# Antibody mutations at an acidic site on a bacterial lipoyl-binding domain

A surface rich in carboxylates is costly to bury, because each charge stripped of water needs a new partner. The site on this bacterial lipoyl-binding domain-containing protein posed that problem, with aspartates and glutamates surrounding a lysine and a short, partly hydrophobic strand.

Target sequence: MRHPITYEQTGGEGGDAAVAEWLVKVGDEVSQGQAVVEVDVDKVITEIAAPETGLLVQIDIEVDEPVLPGQVLGYIESEN

Starting antibody Fv: VH: EVKLVESGGGLVKPGGSLKLSCAASGFTFSKYYMSWVRQSPEKRLEWVAEVRPNPNKTYYPDTVTGRFTISRDNAKNILYLEMSSLRSEDTAMYYCTRFVVRQSKNSAEAYWGQGTLVTVSA VL: DILLTQSPASLSASVGETVTITCRASENVENFLAWYQQKQGKSPQLLVYNAANLAEGVPSRFSGSGSDTQFSLKINTLQPEDFGTYYCQHFAGSLWTFGGGTKLEIK

Predicted starting complex, target first:
């Protein structure tokens, strides 16, 4: 089952956001709650966690690319 | 070691122009937001410009919009501030800054240069 | 624009005393508030970020507190090196705002 990794704008004033770093690679196994990507919102860098345990199968937004609220950054595939 | 070194300050008449430089070393310059903050003779701090690492979008307060231009040369690791239509209230020490908060790592980095003095006087 | 109002504007205290400086924001800034110390002739130095987190190397006699619109910096057991000017700063979003400063002088 495929689960989106989604950027949710949280807290504070809105600002321009971009992917700062992917902490895992396509093909890596991840656990639910594990940090998988960092997003930079006007000098405040936050982590986005894996929504489910599984395999990172797709990256849609690369490092340094802008991110919009609600945008899917990539996908995790779980076995069940 | 992170270093930020400002230069290009001086005495200029109202209506004049000046270009400040900030030489950066000790970090991957192209990956960071860079900003200019000024301090008036009355010791008030005011942010006056910011440029993001990618895309190189720029931000200014109303007090300087249309008169100041921030830019960066990522190949040379230099931050610039071009100032035009200068006024007496632009007299200040101008600091080059790098600031970031890493929420998940419970850390922050704030680096300021020593500043360069701009004096606008008839 | 967000306005930060610091009080008091100046404060005299003796070594060994405890002092509190306040910063009020004109809107809710959550915890995106920092405190800086500036000594005579030097650039500002970060003391606190996220309202209450001490920056690296800052002595534990400094503490920040507050959220939303009201914030405080407390300095326990003042030392000679603590005299100078203190600024609060809002740092989230594309705009930075600084408080007007609090000058802490030796009595």

Residues were numbered sequentially along each chain; antibody residues are marked heavy-chain or light-chain, and all others belong to the target. All structures, and all judgements of whether binding rose, fell or held, came from computation rather than measurement.

## Round 1

Heavy-chain Phe99→Leu with light-chain Ser94→Arg was predicted to render the binder less potent than the starting design, the initial running best. Heavy-chain Phe99, in CDR-H3, had rested against Lys43, and the backbone of light-chain Ser94, in CDR-L3, had hydrogen-bonded to Asp42. No reliable pose emerged, leaving the cause unclear.

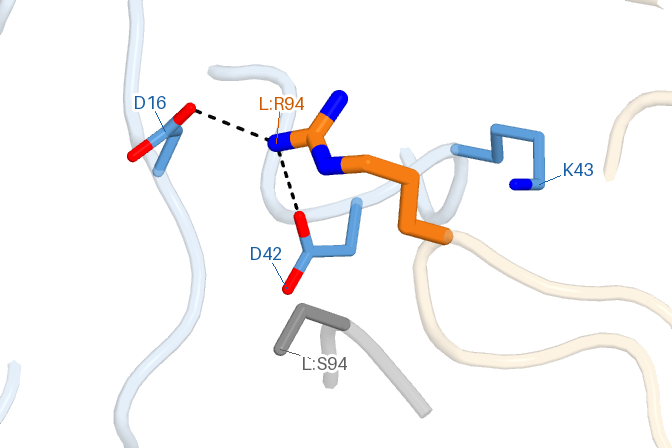
Light-chain Ser94→Arg near Asp16, Asp42 and Lys43, with the old side chain gray, the new one orange and target residues blue. Throughout, dashed lines are the polar contacts of just the one model drawn; a bond that most other predictions lack is treated as absent in the text.

## Round 2

Carrying heavy-chain Glu50→Pro and Asn54→Gln in CDR-H2, the binder was expected to bind far worse than the running best. The glutamate had formed a salt bridge with Lys43, despite lying near the like-charged Asp42, and the asparagine had hydrogen-bonded to the Asp64 backbone. The variant's placement was uncertain, but proline could not have supplied that salt bridge.

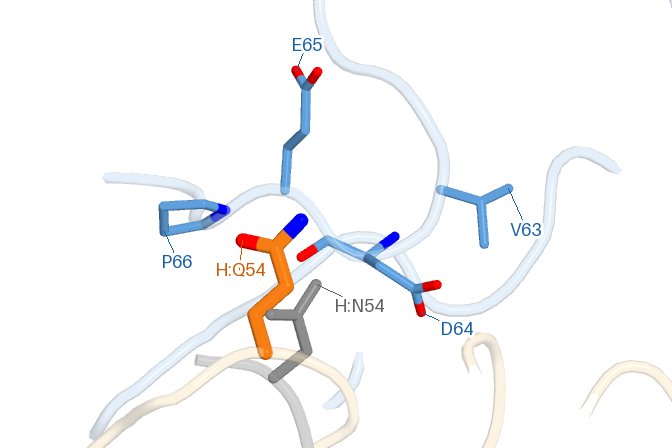
Heavy-chain Asn54→Gln beside Val63, Asp64, Glu65 and Pro66.

## Round 3

The variant with heavy-chain Tyr33→Leu and light-chain Gly93→Phe was, as modelled, a weaker binder. The CDR-H1 tyrosine had covered Asp40, Asp42 and Lys43, while the CDR-L3 glycine had grazed Glu13, Asp42 and Lys43. Without a dependable pose, loss of the tyrosine ring and crowding by phenylalanine both remained possible causes.

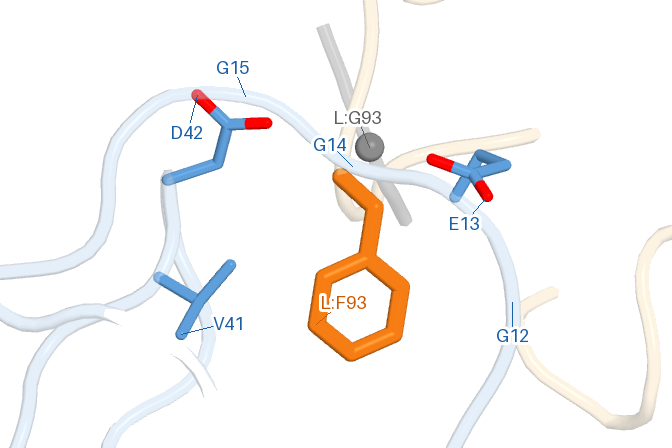
Light-chain Gly93→Phe near Gly12 to Gly15, Val41 and Asp42.

## Round 4

Heavy-chain Tyr59→Arg with light-chain Gly93→Arg lowered predicted potency. The CDR-H2 tyrosine had hydrogen-bonded to Asp16, and the glycine had lain lightly against the target. Although arginine can pair with carboxylates, no well-defined complex resulted, suggesting that complementary charge alone was insufficient.

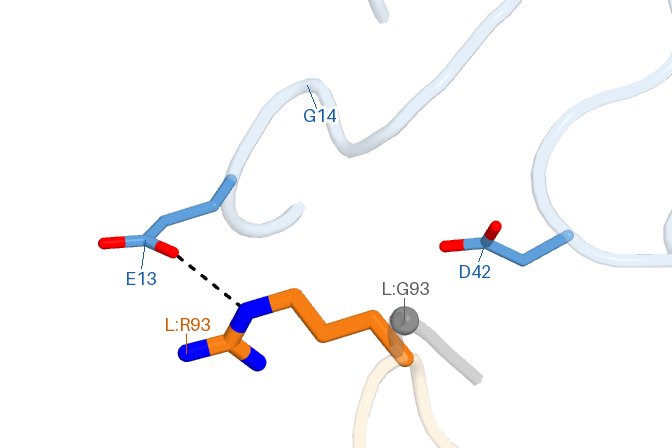
Light-chain Gly93→Arg near Glu13, Gly14 and Asp42.

## Round 5

Carrying heavy-chain Tyr33→Gly and light-chain Glu30→Gln, the binder was computed to bind worse than the running best. The CDR-L1 glutamate had only brushed Gly11 and Gly12, so stripping the tyrosine from Asp40, Asp42 and Lys43 seemed the likelier cause. The pose was too uncertain to confirm this.

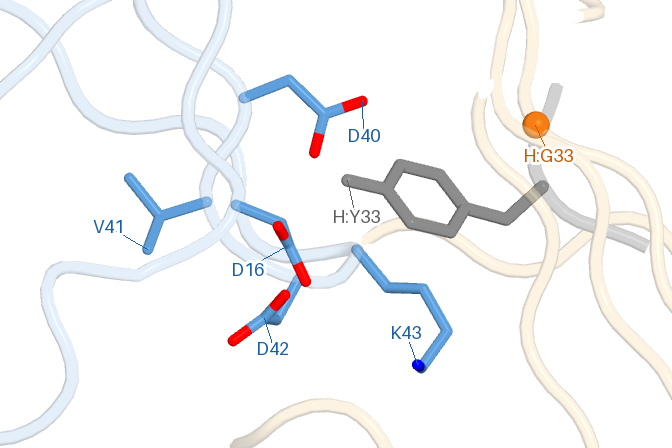
Heavy-chain Tyr33→Gly with Asp16 and Asp40 to Lys43.

## Round 6

The heavy-chain Tyr33→Ile, Arg52→Phe variant appeared in the model to be a far weaker binder. It gave up both the ring over Asp40, Asp42 and Lys43 and a CDR-H2 salt bridge to Asp16. Neither hydrocarbon replacement could hydrogen-bond to a carboxylate, and no trustworthy pose was found.

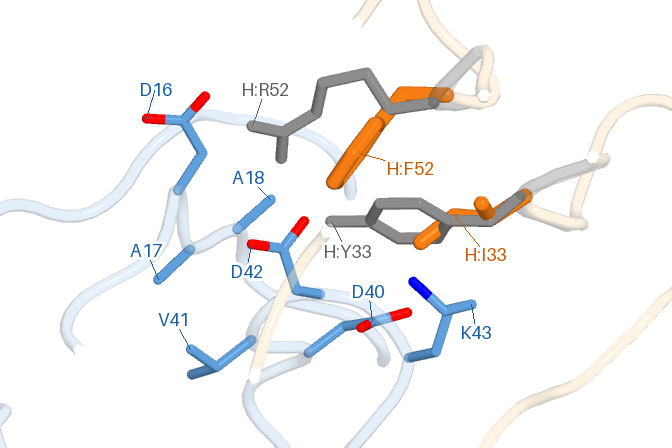
Heavy-chain Tyr33→Ile and Arg52→Phe, superposed on the earlier pose, with Asp16 to Ala18 and Asp40 to Lys43.

## Round 7

Heavy-chain Arg102→Phe with light-chain Ser94→His was predicted to render the binder more potent, and the variant became the running best. Like the CDR-H3 arginine before it, phenylalanine lay against Ile45, plausibly a better partner for that hydrophobic side chain. The histidine lost the serine's backbone bond to Asp42 and only grazed Lys43. The hydrogen bond from heavy-chain Ser104 moved from the Glu47 side chain to its backbone.

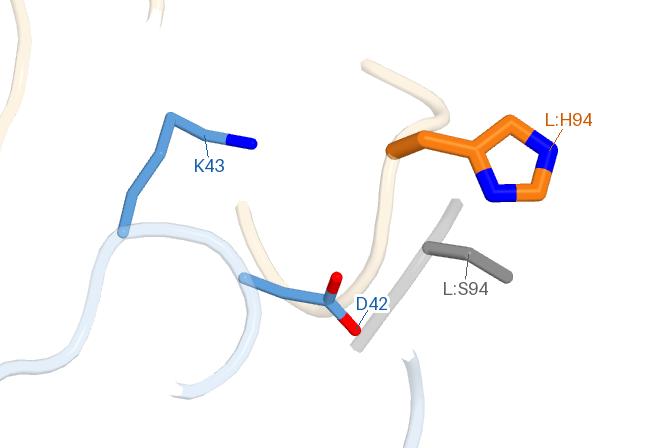
Light-chain Ser94→His beside Asp42 and Lys43.

## Round 8

Carrying heavy-chain Tyr33→Ser and Val101→Pro, the binder was expected to bind worse than the running best. The tyrosine had by now added a hydrogen bond to Asp42, and the CDR-H3 valine had paired its backbone with those of Lys43 and Ile45. The variant docked differently, with serine bonding to the Lys43 backbone and proline resting on Asp42 and Lys43. Proline lacks an amide hydrogen, which may have broken the strand-like pairing.

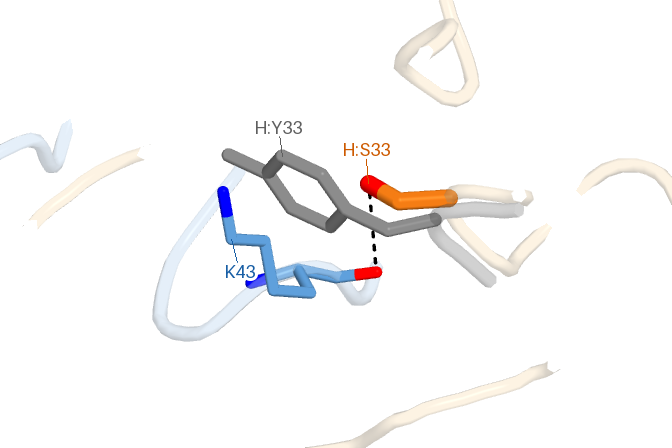
Heavy-chain Tyr33→Ser beside Lys43, with the previous binder superposed on the new pose.

## Round 9

The variant with heavy-chain Tyr33→Arg and light-chain Glu30→Gly was modelled as a far weaker binder and could not be placed reliably. The glutamate had merely skimmed Gly12 and Glu13. The tyrosine had touched Lys43 as well as Asp40 and Asp42, so arginine there might have met repulsion along with attraction.

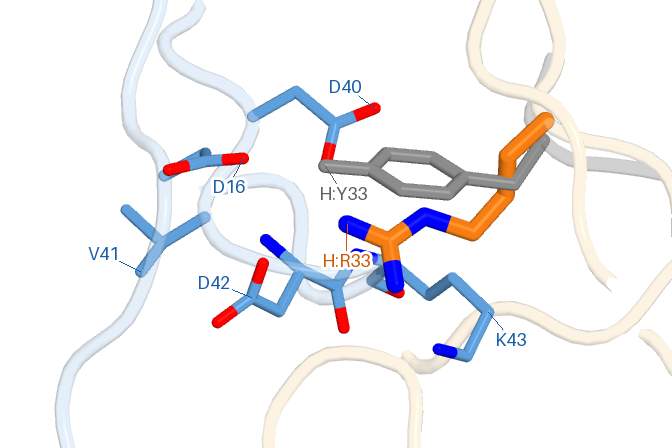
Heavy-chain Tyr33→Arg, overlaid on the earlier pose, with Asp16 and Asp40 to Lys43.

## Round 10

Heavy-chain Val100→Tyr with light-chain Gly93→Ala raised predicted potency, and both were carried forward. The CDR-H3 valine had lain against Ile45; tyrosine also reached Lys43 and Asp40 and hydrogen-bonded to the latter, its ring and hydroxyl apparently suiting this mixed patch. The alanine backbone bonded to Asp42, and light-chain His94 gained hydrogen bonds to Asp16 and Asp42. The gain came despite losing the heavy-chain Arg52 salt bridge to Asp16 and the heavy-chain Ser104 bond to Glu47.

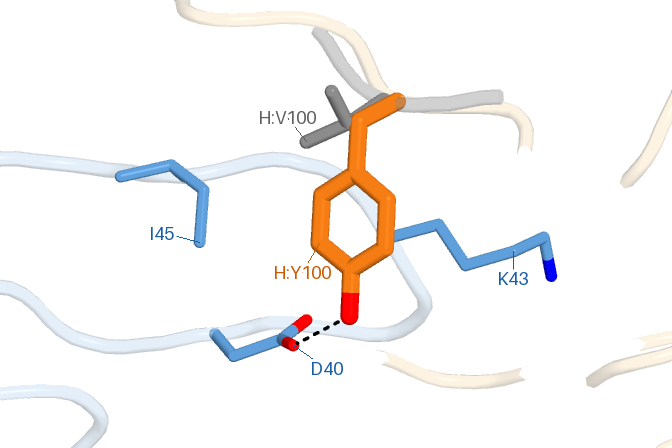
Heavy-chain Val100→Tyr with Asp40, Lys43 and Ile45.

## Round 11

Carrying heavy-chain Ser104→Arg and light-chain Phe91→His, the binder was computed to bind worse than the running best. The CDR-H3 arginine kept the serine's contact with Glu47 and added a salt bridge. In CDR-L3, however, histidine made no lasting contact where phenylalanine had covered Asp42 and Lys43. A peripheral ion pair may not have repaid the loss of central packing.

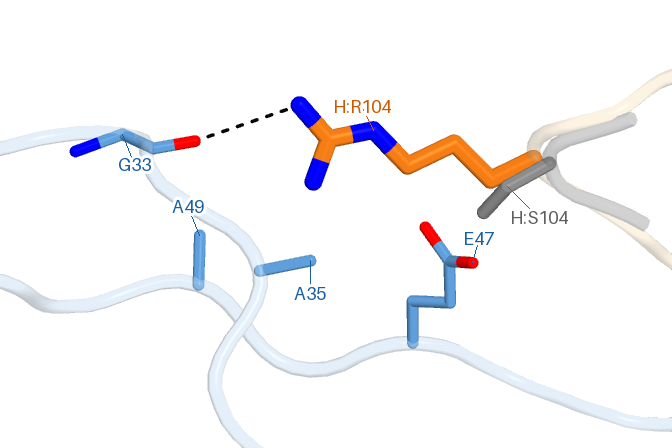
Heavy-chain Ser104→Arg near Gly33, Ala35, Glu47 and Ala49.

## Round 12

The heavy-chain Arg52→His, Phe99→Ile variant was, by prediction, a weaker binder. The arginine had been hydrogen-bonding to the Gly15 backbone, whereas the shorter histidine only brushed Ala18, a possible reason for the decline. Isoleucine, like phenylalanine, made only marginal contact with Lys43.

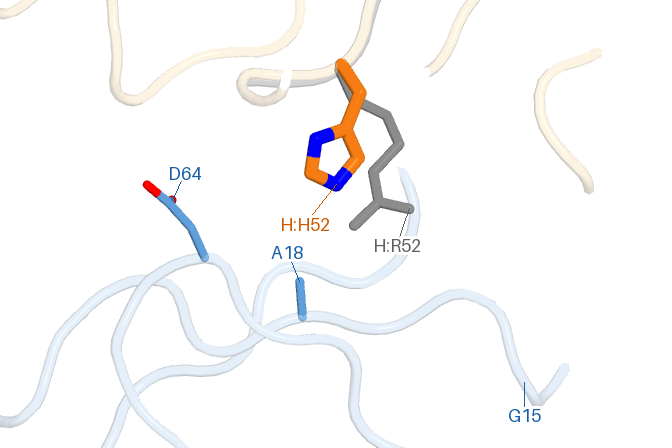
Heavy-chain Arg52→His near Gly15, Ala18 and Asp64.

## Round 13

Heavy-chain Tyr59→His with Val101→Phe was predicted to render the binder far less potent. Histidine lost the tyrosine's hydrogen bond to Asp16, and phenylalanine kept the backbone pairing with Lys43 and Ile45 but not the packing on Val44. Heavy-chain Gln103 gained a bond to Thr46. However, light-chain His94 lost its bond to Asp16, heavy-chain Lys31 its salt bridge to Glu21, and heavy-chain Glu50 its packing on Lys43, suggesting a broad loosening.

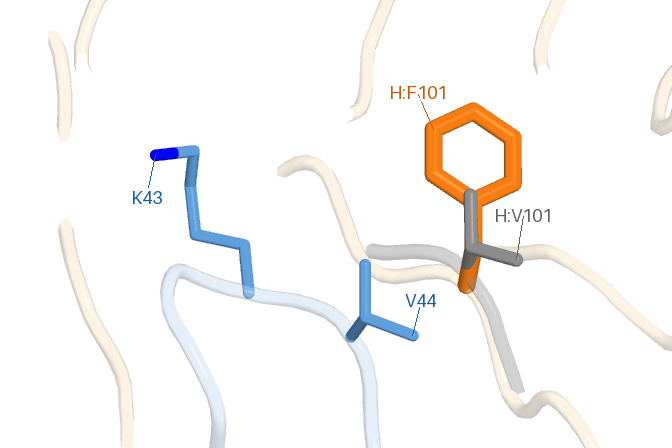
Heavy-chain Val101→Phe beside Lys43 and Val44.

## Round 14

Carrying heavy-chain Pro53→Ile and light-chain Ala93→Val, the binder was expected to bind far worse, and its pose was unresolved. The CDR-H2 proline had only grazed Asp64 but may have shaped its loop. The alanine backbone had bonded to Asp42, and, as with phenylalanine and arginine earlier, valine may have been too bulky there.

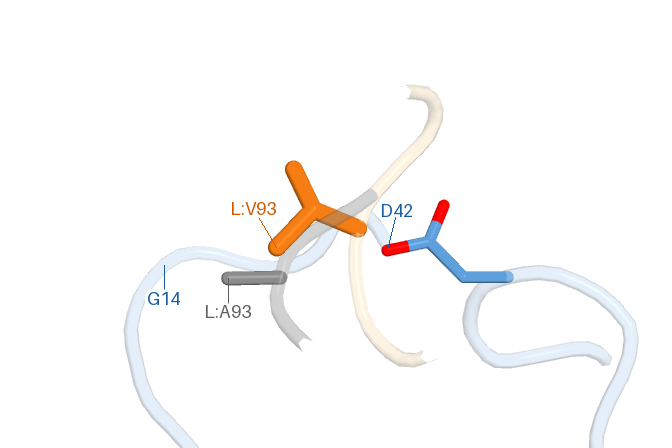
Light-chain Ala93→Val near Gly14 and Asp42.

## Round 15

The heavy-chain Phe99→Tyr, Val101→Tyr variant was modelled as a stronger binder and became the running best. Heavy-chain Tyr99 still only skimmed Lys43, and heavy-chain Tyr101 preserved both the backbone pairing and the Val44 packing that phenylalanine had lost in round 13. Heavy-chain Gln103 exchanged packing on Val44 for a hydrogen bond to Thr46. That bond had also appeared in round 13, so the contacts did not clearly explain the gain.

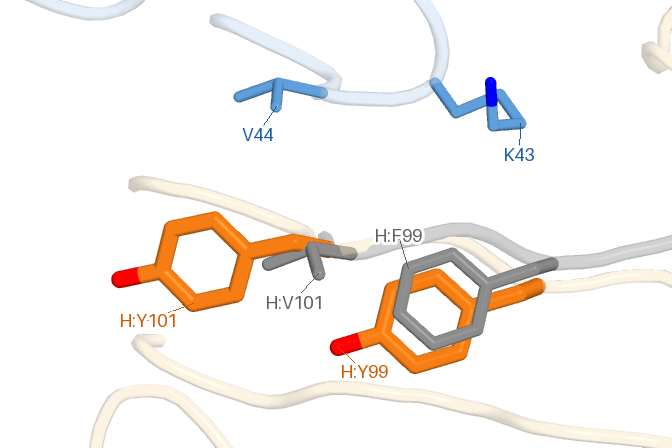
Heavy-chain Val101→Tyr and Phe99→Tyr with Lys43 and Val44.

## Round 16

Heavy-chain Tyr99→Arg with Ser104→Arg sharply lowered predicted potency and left no credible pose. The tyrosine had lain near Lys43 and the serine against Glu47. Since heavy-chain Arg104 had been accommodated in round 11, albeit in a weaker design, a positive charge beside Lys43 seemed the likelier disruption.

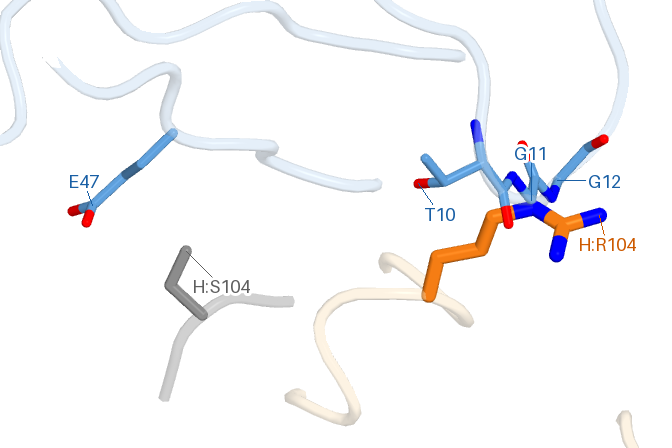
Heavy-chain Ser104→Arg, superposed on the earlier pose, near Thr10 to Gly12 and Glu47.

## Round 17

Carrying heavy-chain Tyr33→Gly and Tyr100→Gly, the binder was computed to bind far worse than the running best. Both rings had covered Asp40 and Lys43, the first also reaching Asp42 and the second Ile45. No dependable pose remained, consistent with the removal of central packing and a hydrogen bond to Asp40.

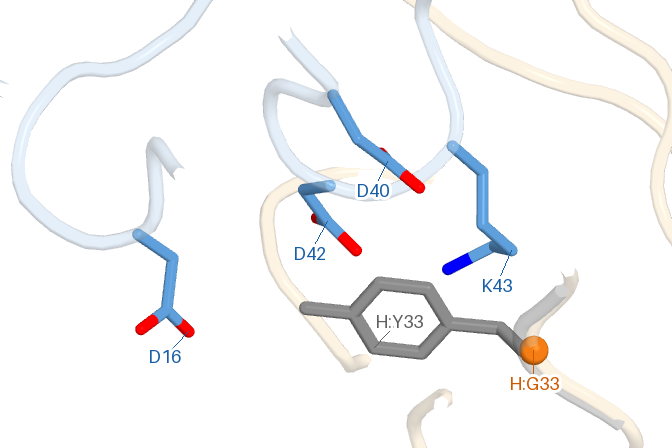
Heavy-chain Tyr33→Gly, overlaid on the earlier pose, with Asp16, Asp40, Asp42 and Lys43.

## Final design

The round 15 variant was the overall best, with a confidently modelled interface and far better predicted binding than the starting design. It carried heavy-chain Phe99→Tyr, Val100→Tyr, Val101→Tyr and Arg102→Phe, with light-chain Gly93→Ala and Ser94→His. Because mutations were always tested in pairs, none could be credited alone.

Final sequence: VH: EVKLVESGGGLVKPGGSLKLSCAASGFTFSKYYMSWVRQSPEKRLEWVAEVRPNPNKTYYPDTVTGRFTISRDNAKNILYLEMSSLRSEDTAMYYCTRYYYFQSKNSAEAYWGQGTLVTVSA VL: DILLTQSPASLSASVGETVTITCRASENVENFLAWYQQKQGKSPQLLVYNAANLAEGVPSRFSGSGSDTQFSLKINTLQPEDFGTYYCQHFAAHLWTFGGGTKLEIK

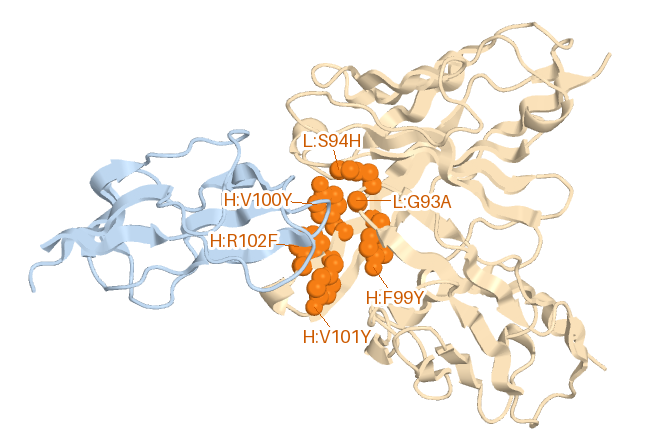
The final complex, with the target pale blue, the binder pale orange and side chains differing from the start as orange spheres.

## What the predictions favored

The modelled interface centered on Asp40 through Ile45. The predictions favored surrounding Lys43 with aromatic rings, from heavy-chain Tyr33 and Tyr100 and light-chain Phe91, while heavy-chain Glu50 paired with its charge. They also favored a CDR-H3 backbone aligned with the target strand through heavy-chain Tyr101 and Gln103, with heavy-chain Tyr101 on Val44 and Phe102 on Ile45.

The carboxylates were largely met by hydrogen-bonding side chains: heavy-chain Tyr100 at Asp40, light-chain His94 at Asp16 and Asp42, and heavy-chain Asn54 at Asp64. Heavy-chain Lys31 supplied salt bridges to Glu21 and Glu38.

With the caveat of paired mutations, the predictions disfavored replacing heavy-chain Tyr33, Arg52 or Tyr59, placing proline at heavy-chain 50 or 101, putting aliphatic side chains at heavy-chain 99, and exceeding alanine's size at light-chain 93. Despite the acidic surface, every variant that introduced arginine was predicted to bind worse.